The starting design was a 120-residue nanobody that sat with its CDR2 along the edge of a β-strand in the target, the human cytomegalovirus chemokine vCXCL1. Every structure and binding outcome here was computed, not measured.

Target sequence: MRLIFGALIISLTYMYYYEVHGTELRCKCLDGKKLPPKTIMLGNFWFHRESGGPRCNNNEYFLYLGGGKKHGPGVCLSPHHPFSKWLDKRNDNRWYNVNVTRQPERGPGKITVTLVGLKE

Starting nanobody: EVQLLESGGGEVQPGGSLRLSCAASGFTFDSYAMSWYRQAPGKQREWVSEINESGLLFYAESVKGRFTISRDNAKNTLYLQMSSLRAEDTAVYYCAKTSDSKSSRNADHWGQGTLVTVKP

The two are predicted to dock like this:
């Protein structure tokens, strides 16, 4: 009786532990697969932040090719990426359509991000 | 003590130009993204433009091509060059220091504002 209750308590504790910590194991973005902060892609994109929740304890940040669609190959962004930082200041999970351009007037051009649309 | 002091507001005709300045003190200016916000009478404050610590530029669509954000780190000064001004640009313009804190929802410090009035 005592040994059976002890094993049951340990098993229930293990199950509870995995339930509580499962979100860190289910993140979509893998370490080493995130676009580093200094890599800036030019073109039309959708920016999107997914807030942490039951499946992932961390906010995750995504960049998708534009063309009016959010489907297709997506790219995870480092949380320290300038686009991720900009998304955090919006503090929502909306989809932001942006144009990322370079203006080469003299010497190295400046990179400009222009917000051109959003979706819920 | 973070201090942000805006200047350069005034009255202009439609199509006119103004240059806003924001003198910053009390923090390491070149380590932070800096932003402009504006608030028209009876409206909520809205984001206008941002320049990050590496010189990346962000614009709302409504001001792209008309407004140019810049910073002078040697003078601890943020600028907004406004051109082709329209009646809808009439607002109080605020300089803002942004935070890299994960808990920050908006800029963490604001100036007093400078009024821009575009005459009808």
């Amino acid at each position: 009786m005592r040994l059976i209750f002890g094993a049951l308590i340990i098993s229930l504790t293990y199950m509870y532990y995995y339930e509580v910590h499962g979100t860190e194991l289910r993140c979509k973005c893998l370490d080493g697969k995130k676009l580093p902060p200094k890599t800036i892609m030019l073109g039309n994109f959708w920016f999107h932040r997914e807030s942490g929740g039951p499946r992932c304890n961390n906010n995750e940040y995504f960049l998708y090719l534009g063309g009016g669609k959010k489907h297709g190959p997506g790219v995870c962004l480092s949380p320290h990426h300038p686009f991720s930082k900009w998304l955090d200041k919006r503090n929502d999970n909306r989809w932001y359509n942006v144009n990322v351009t370079r203006q080469p007037e003299r010497g190295p051009g400046k990179i400009t991000v222009t917000l051109v649309g959003l979706k819920e | 003590e973070v201090q942000l002091l805006e200047s350069g507001g005034g009255e202009v005709q439609p199509g006119g130009s103004l240059r806003l300045s924001c003198a910053a003190s009390g923090f390491t200016f070149d380590s932070y993204a800096m932003s402009w916000y504006r608030q028209a009478p009876g409206k909520q404050r809205e984001w206008v433009s941002e320049i990050n610590e590496s010189g990346l530029l962000f614009y709302a669509e409504s001001v792209k091509g008309r407004f140019t954000i810049s910073r002078d780190n040697a003078k601890n000064t943020l600028y907004l060059q406004m051109s082709s001004l329209r009646a809808e640009d009439t607002a109080v313009y605020y300089c803002a220091k942004t935070s890299d804190s994960k808990s920050s929802r908006n800029a963490d410090h604001w100036g007093q504002g400078t009024l821009v009035t575009v005459k009808p």

Numbering runs sequentially along each chain and follows no antibody scheme. The binder's Leu57, Tyr59 and Glu61 made backbone hydrogen bonds to target Ile111, Val113 and Leu115, while its Lys64 rested against target Thr112 and Thr114. Beside that strand, binder Leu56 met target Pro82, Phe83 and Ile111, and binder Phe58 and Trp47 leaned on the target's helical Trp86. Binder Glu50 and Glu53 formed salt bridges with target Lys89 and Lys85 respectively, and Thr98 of CDR3 also touched Lys89.

## Mutant 1: position 58

The binder bearing tyrosine in place of Phe58 was predicted to underperform the running best, still the starting design, by a wide margin. The phenyl ring had nestled against target Trp86 and Val113, and the mutant had no reliable pose. Burying a hydroxyl can be costly, and the interface as it then stood may have been unable to absorb that cost.

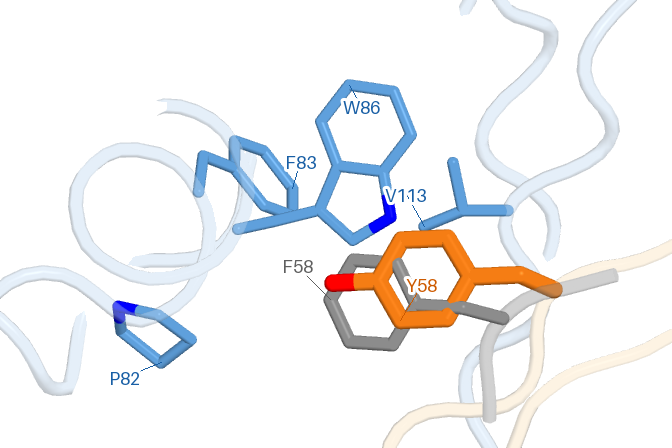
Tyrosine (orange) in place of Phe58 (gray), with target Pro82, Phe83, Trp86 and Val113 in blue. Each close-up shows one of several predicted models, with close polar atoms joined by dashes; the text counts only contacts that most of the models share.

## Mutant 2: positions 57 and 58

With asparagine in place of Leu57 and leucine in place of Phe58, predicted affinity went down sharply. Leu57 had lain across target Lys110 and Thr112, next to the Phe58 contact with target Trp86 and Val113. No convincing complex emerged, perhaps because two neighbors lost nonpolar surface at once, though this mutant could not separate their effects.

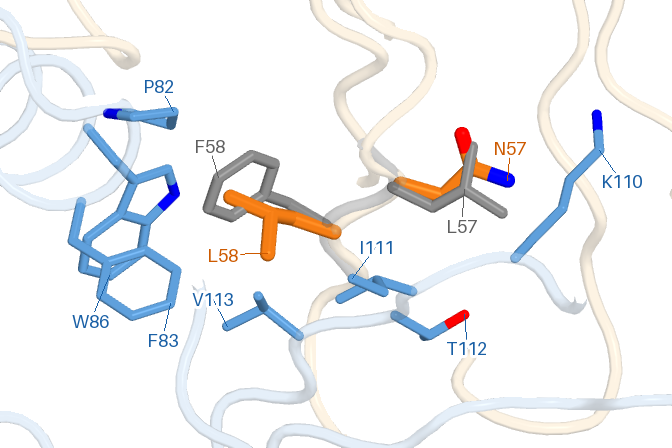
Asparagine in place of Leu57 and leucine in place of Phe58, overlaid on the earlier pose near target Trp86, Lys110, Thr112 and Val113.

## Mutant 3: position 33

From what the model said, asparagine in place of Ala33 likely diminished binding greatly. This CDR1 alanine had only grazed target Lys89, yet the mutant could not be placed with confidence. A larger polar group may have crowded the lysine, but so faint a contact explained little.

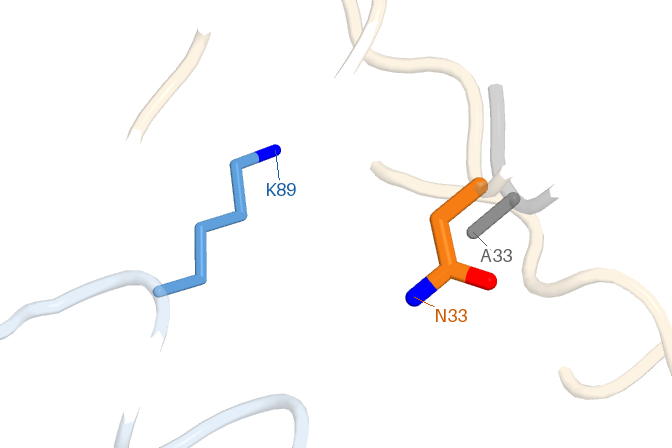
Asparagine in place of Ala33, beside target Lys89.

## Mutant 4: position 100

The binder with asparagine in place of Asp100 was predicted to perform like the running best. The CDR3 aspartate had just brushed target Lys85, and the asparagine held no lasting contact. The charge appeared dispensable, but removing it gained nothing, so Asp100 stayed.

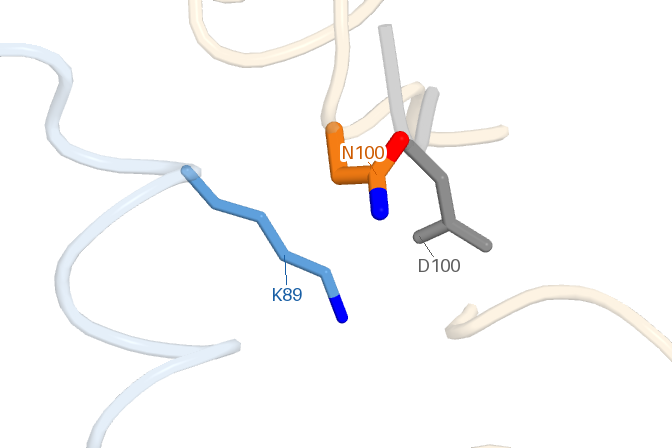
Asparagine in place of Asp100 near target Lys89, with the old binder overlaid on the new pose.

## Mutant 5: positions 33 and 50

For aspartate in place of Ala33 plus tyrosine in place of Glu50, predicted affinity fell steeply. Both original residues had faced target Lys89, with Glu50 supplying packing and a salt bridge. The mutant gave no trustworthy pose, which suggested that a new acid nearby could not make up for a bulky neutral ring at 50, although either change might have done the damage.

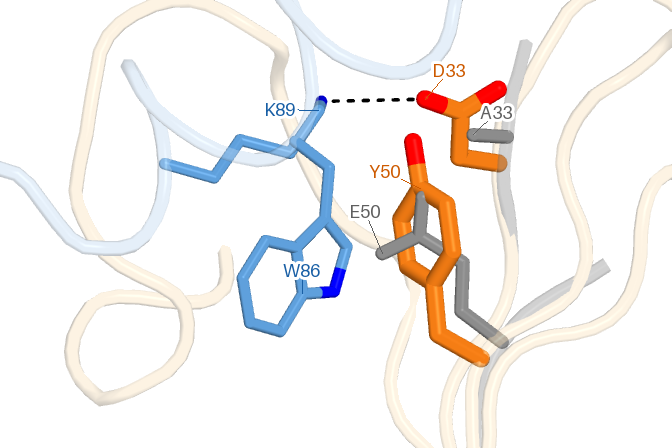
Tyrosine in place of Glu50 and aspartate in place of Ala33, with target Trp86 and Lys89.

## Mutant 6: position 57

According to the model, methionine in place of Leu57 likely had little effect on binding. It kept the backbone hydrogen bonds to target Ile111 and Val113 but gave up leucine's packing against target Lys110 and Thr112. That packing seemed expendable as long as the strands stayed paired. Leucine was retained.

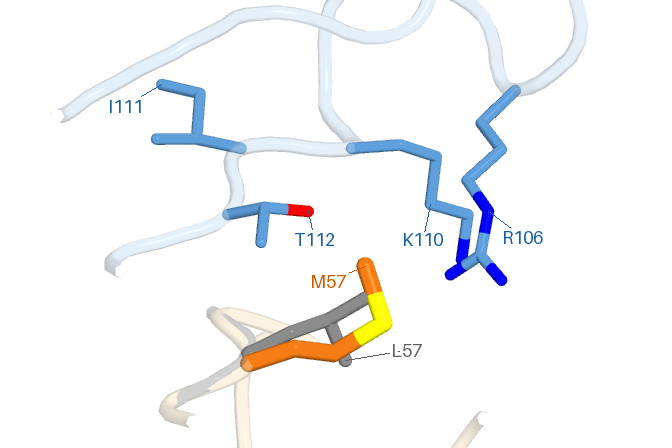
Methionine in place of Leu57, among target Arg106, Lys110, Ile111 and Thr112.

## Mutant 7: position 58

The binder carrying only leucine in place of Phe58 fell far short of the running best in the prediction. It found no dependable pose, so this change alone could have accounted for mutant 2. Leucine is hydrophobic too, which suggested that target Trp86 and Val113 called for the size or flat face of a ring.

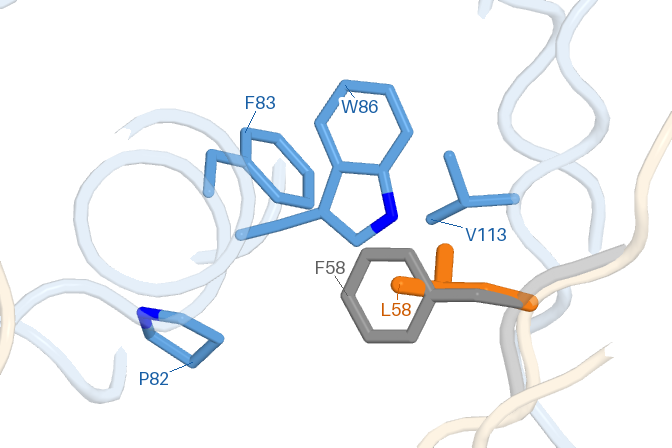
Leucine in place of Phe58, overlaid on the earlier pose with target Pro82, Phe83, Trp86 and Val113.

## Mutant 8: position 57

Predicted affinity with glutamine in place of Leu57 dropped a long way. The strand pairing with target Ile111 and Val113 could no longer be modelled reliably. Since the similarly sized methionine had been tolerated, a neutral amide may have sacrificed hydrophobicity without earning anything back from target Lys110.

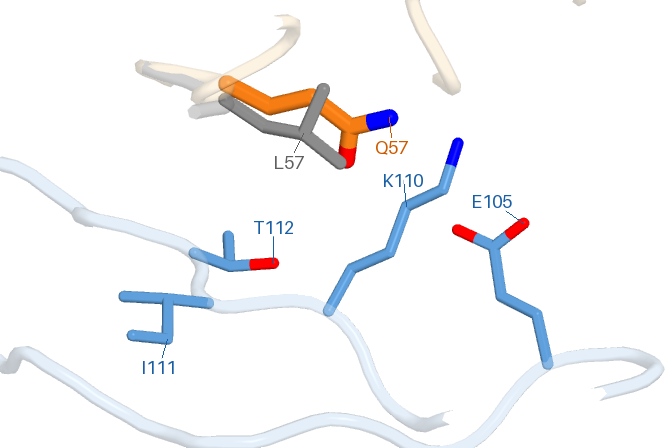
Glutamine in place of Leu57, near target Glu105, Lys110, Ile111 and Thr112.

## Mutant 9: position 53

The model indicated that alanine in place of Glu53 likely weakened binding severely. Alanine could not form the glutamate's salt bridge to target Lys85, and the binder's placement became uncertain. The starting interface apparently relied on that charge pair.

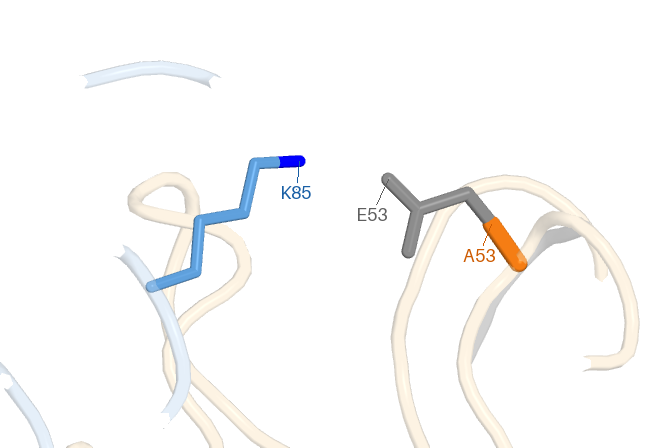
Alanine in place of Glu53, overlaid on the earlier pose beside target Lys85.

## Mutant 10: positions 53 and 58

The binder bearing aspartate in place of Glu53 and tyrosine in place of Phe58 was predicted to trail the running best badly. No clear pose remained. The shorter acid might have struggled to reach target Lys85, but the tyrosine facing target Trp86 had already caused a large loss alone, so aspartate could not be judged.

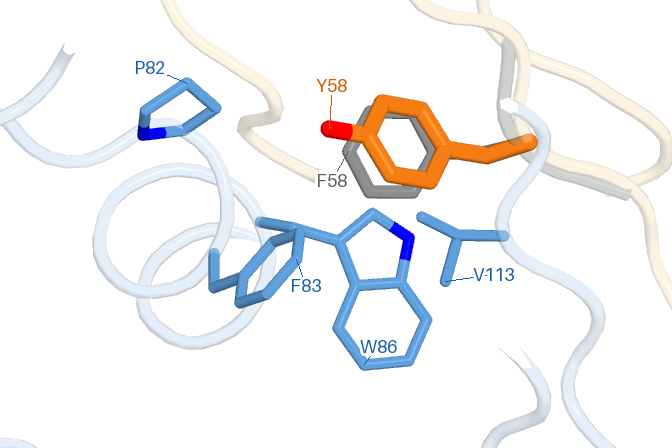
Tyrosine in place of Phe58 in the double mutant, overlaid on the earlier pose near target Phe83, Trp86 and Val113.

## Mutant 11: positions 50, 57, 59 and 105

This mutant had isoleucine in place of Glu50, tryptophan in place of Leu57, threonine in place of Tyr59 and tyrosine in place of Arg105. Its predicted affinity plunged. The changes removed the acid paired with target Lys89 and reshaped two side chains lying on target Thr112, whereas binder Arg105 had held no stable contact. Without a credible pose, the loss could not be assigned to any one of them.

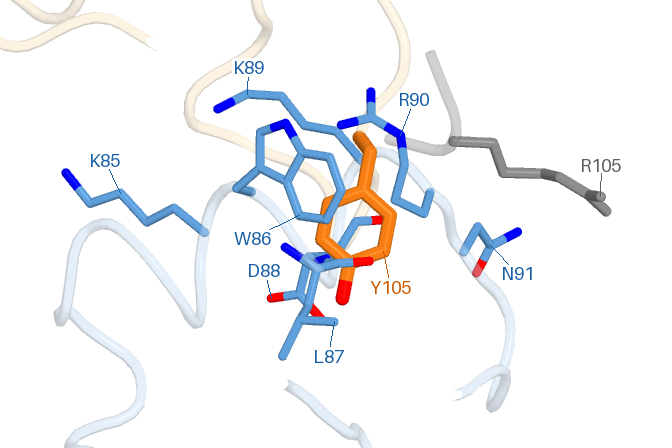
Tyrosine in place of Arg105, overlaid on the earlier pose with target Lys85 through Asn91.

## Mutant 12: positions 56, 58, 98 and 100

Threonine in place of Leu56, alanine in place of Phe58, valine in place of Thr98 and phenylalanine in place of Asp100 likely cut binding drastically, going by the model. The complex was left ill defined. The first two changes stripped away much of the bulk covering target Pro82, Phe83, Trp86, Ile111 and Val113. That was a plausible cause, though the CDR3 changes near target Lys85 and Lys89 may have contributed.

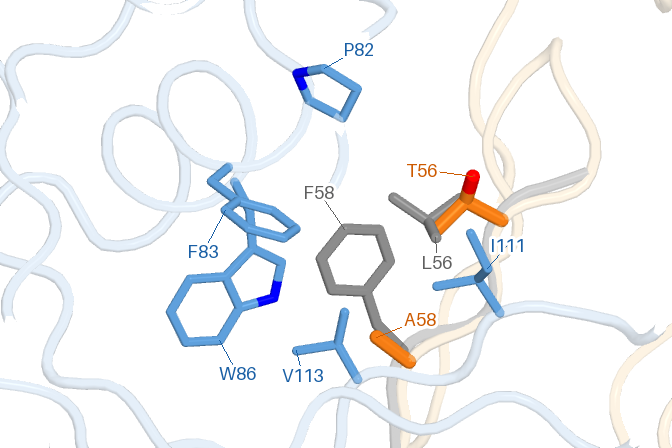
Alanine in place of Phe58 and threonine in place of Leu56, overlaid on the earlier pose with target Phe83, Trp86, Ile111 and Val113.

## Mutant 13: position 57

With tryptophan in place of Leu57 as its sole change, the binder was computed to underperform the running best heavily. Leucine had fitted over target Lys110 and Thr112, whereas this mutant had no settled placement. The rigid indole was perhaps too bulky to sit beside the paired strands.

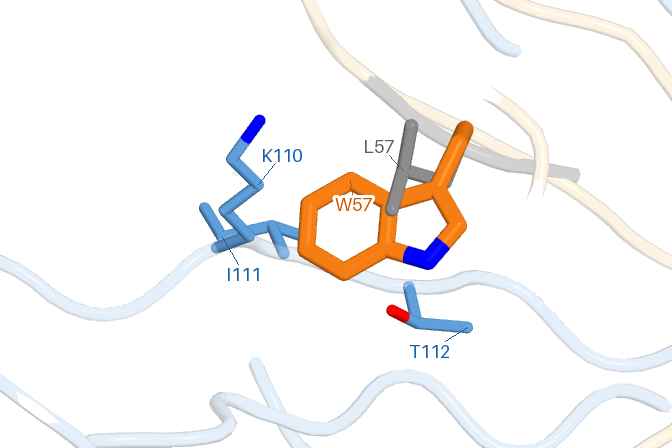
Tryptophan in place of Leu57, overlaid on the earlier pose by target Lys110, Ile111 and Thr112.

## Mutant 14: position 98

Predicted affinity with histidine in place of Thr98 went up. Histidine lay against target Lys89 just as threonine had, so no new partner explained the gain. The imidazole may simply have offered a broader face to the lysine's long side chain. This mutant became the running best.

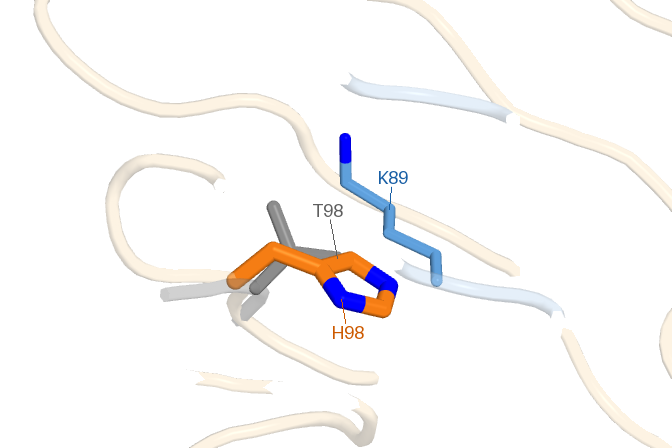
Histidine in place of Thr98, next to target Lys89.

## Mutant 15: positions 57 and 105

From what the model said, glutamate in place of Leu57 together with asparagine in place of Arg105 likely enhanced binding. Where leucine had only rested on target Lys110, Glu57 formed salt bridges to both that lysine and target Arg106. It kept the contact with target Thr112 and the backbone bond to Val113, though not the one to Ile111. Binder Asn105 touched target Asn91 as the arginine had, and added a hydrogen bond to it.

Elsewhere, binder Glu50 gained a salt bridge to target Arg90, and binder Lys64 a hydrogen bond to target Thr112. The contrast with glutamine suggested that charge was what suited glutamate to this basic patch, but neither change was tested alone. Both were carried forward with His98.

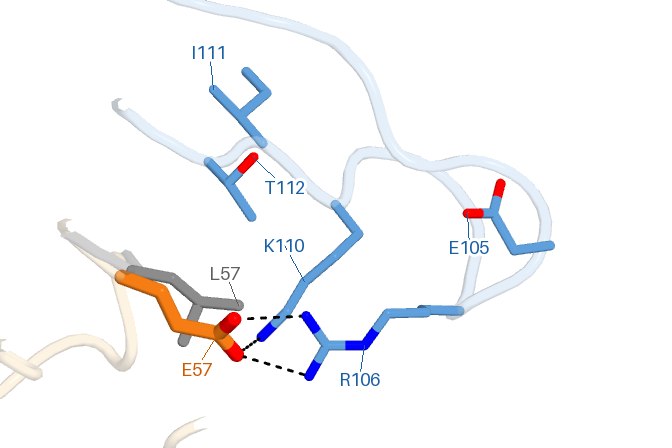
Glutamate in place of Leu57, with target Glu105, Arg106, Lys110, Ile111 and Thr112.

## Mutant 16: positions 52, 58, 104 and 106

The binder bearing aspartate in place of Asn52, tyrosine in place of Phe58, and glycine in place of both Ser104 and Asn106 was predicted to outperform the running best. Tyr58 took over the packing against target Trp86 and Val113. The other three made only glancing contacts: Asp52 with target Pro82 as before, Gly104 newly with target Asn91, and Gly106 with target Lys89 but no longer Asn91. Binder Leu56 regained contact with target Phe83, while binder Glu50 let go of target Lys89 and Glu53 lost its bridge to target Lys85.

These contacts did not readily explain the gain. Tyrosine had been very damaging in the starting design, so the accompanying or earlier changes presumably let the interface accommodate it, possibly through a more flexible CDR3. All four changes were kept, with none individually credited.

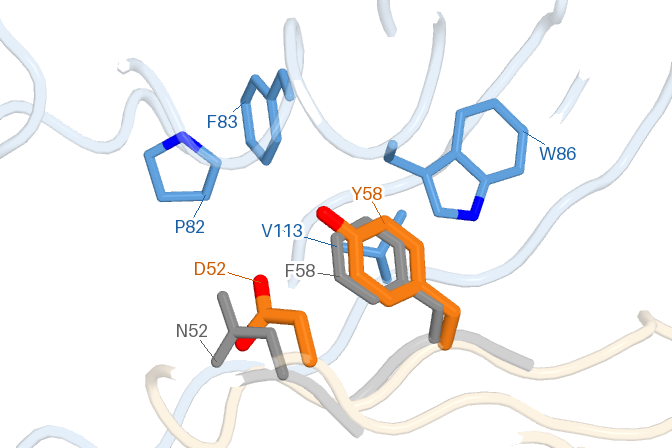
Tyrosine in place of Phe58 and aspartate in place of Asn52, with target Pro82, Phe83, Trp86 and Val113.

## Mutant 17: position 103

Predicted affinity with alanine in place of Ser103 stayed about the same. The serine had skimmed target Asn91 and the alanine made no persistent contact, so the hydroxyl probably contributed little. The change was not kept.

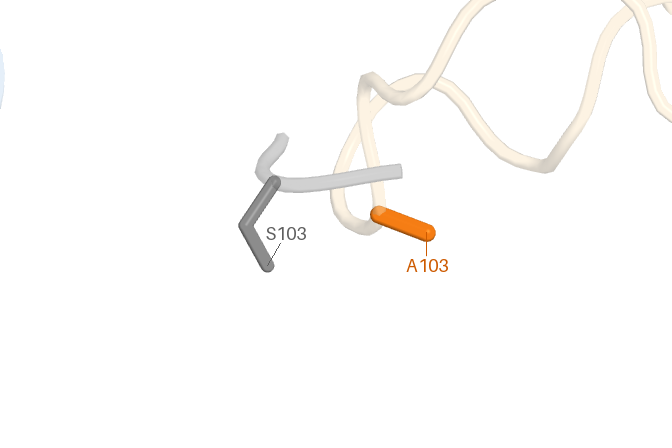
Alanine in place of Ser103, with the old binder overlaid on the new pose and no target residue near enough to draw.

## What the predictions favored

The overall best was mutant 16, with a confidently modelled interface and far better predicted binding than the start. It carried Asp52, Glu57, Tyr58, His98, Gly104, Asn105 and Gly106.

Final nanobody: EVQLLESGGGEVQPGGSLRLSCAASGFTFDSYAMSWYRQAPGKQREWVSEIDESGLEYYAESVKGRFTISRDNAKNTLYLQMSSLRAEDTAVYYCAKHSDSKSGNGADHWGQGTLVTVKP

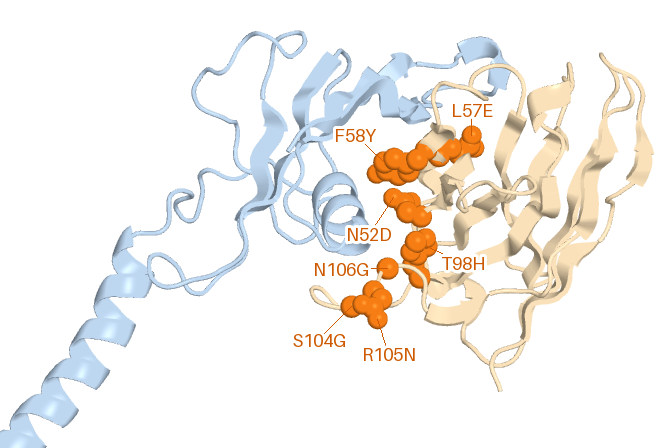
The final complex, with the target pale blue, the binder pale orange and side chains that differ from the start as orange spheres.

The predictions favored a binder that paired its backbone with the target strand, through positions 57, 59 and 61 to target Val113 and Leu115. Hydrophobic side chains flanked that pairing, with binder Leu56 on target Phe83, Ile111 and Val113, and binder Trp47 on target Leu115. Position 58 wanted an aromatic ring against target Trp86 and Val113: phenylalanine served at the start, and tyrosine only alongside other changes.

Around this core, the favored design met the target's basic residues with acids, setting Glu57 against target Arg106 and Lys110, and Glu50 against target Arg90. The binder's small Ala33 and the ring of His98 lay against target Lys89. Modest changes at binder positions 100 and 103 made little difference.

The predictions argued against a smaller, nonaromatic residue at binder position 58, glutamine or tryptophan at 57, asparagine at 33, and removing the acid at 53 while it bridged to target Lys85. Those penalties all arose in the starting design, and as Tyr58 showed, a change disfavored in one setting could be accommodated in another.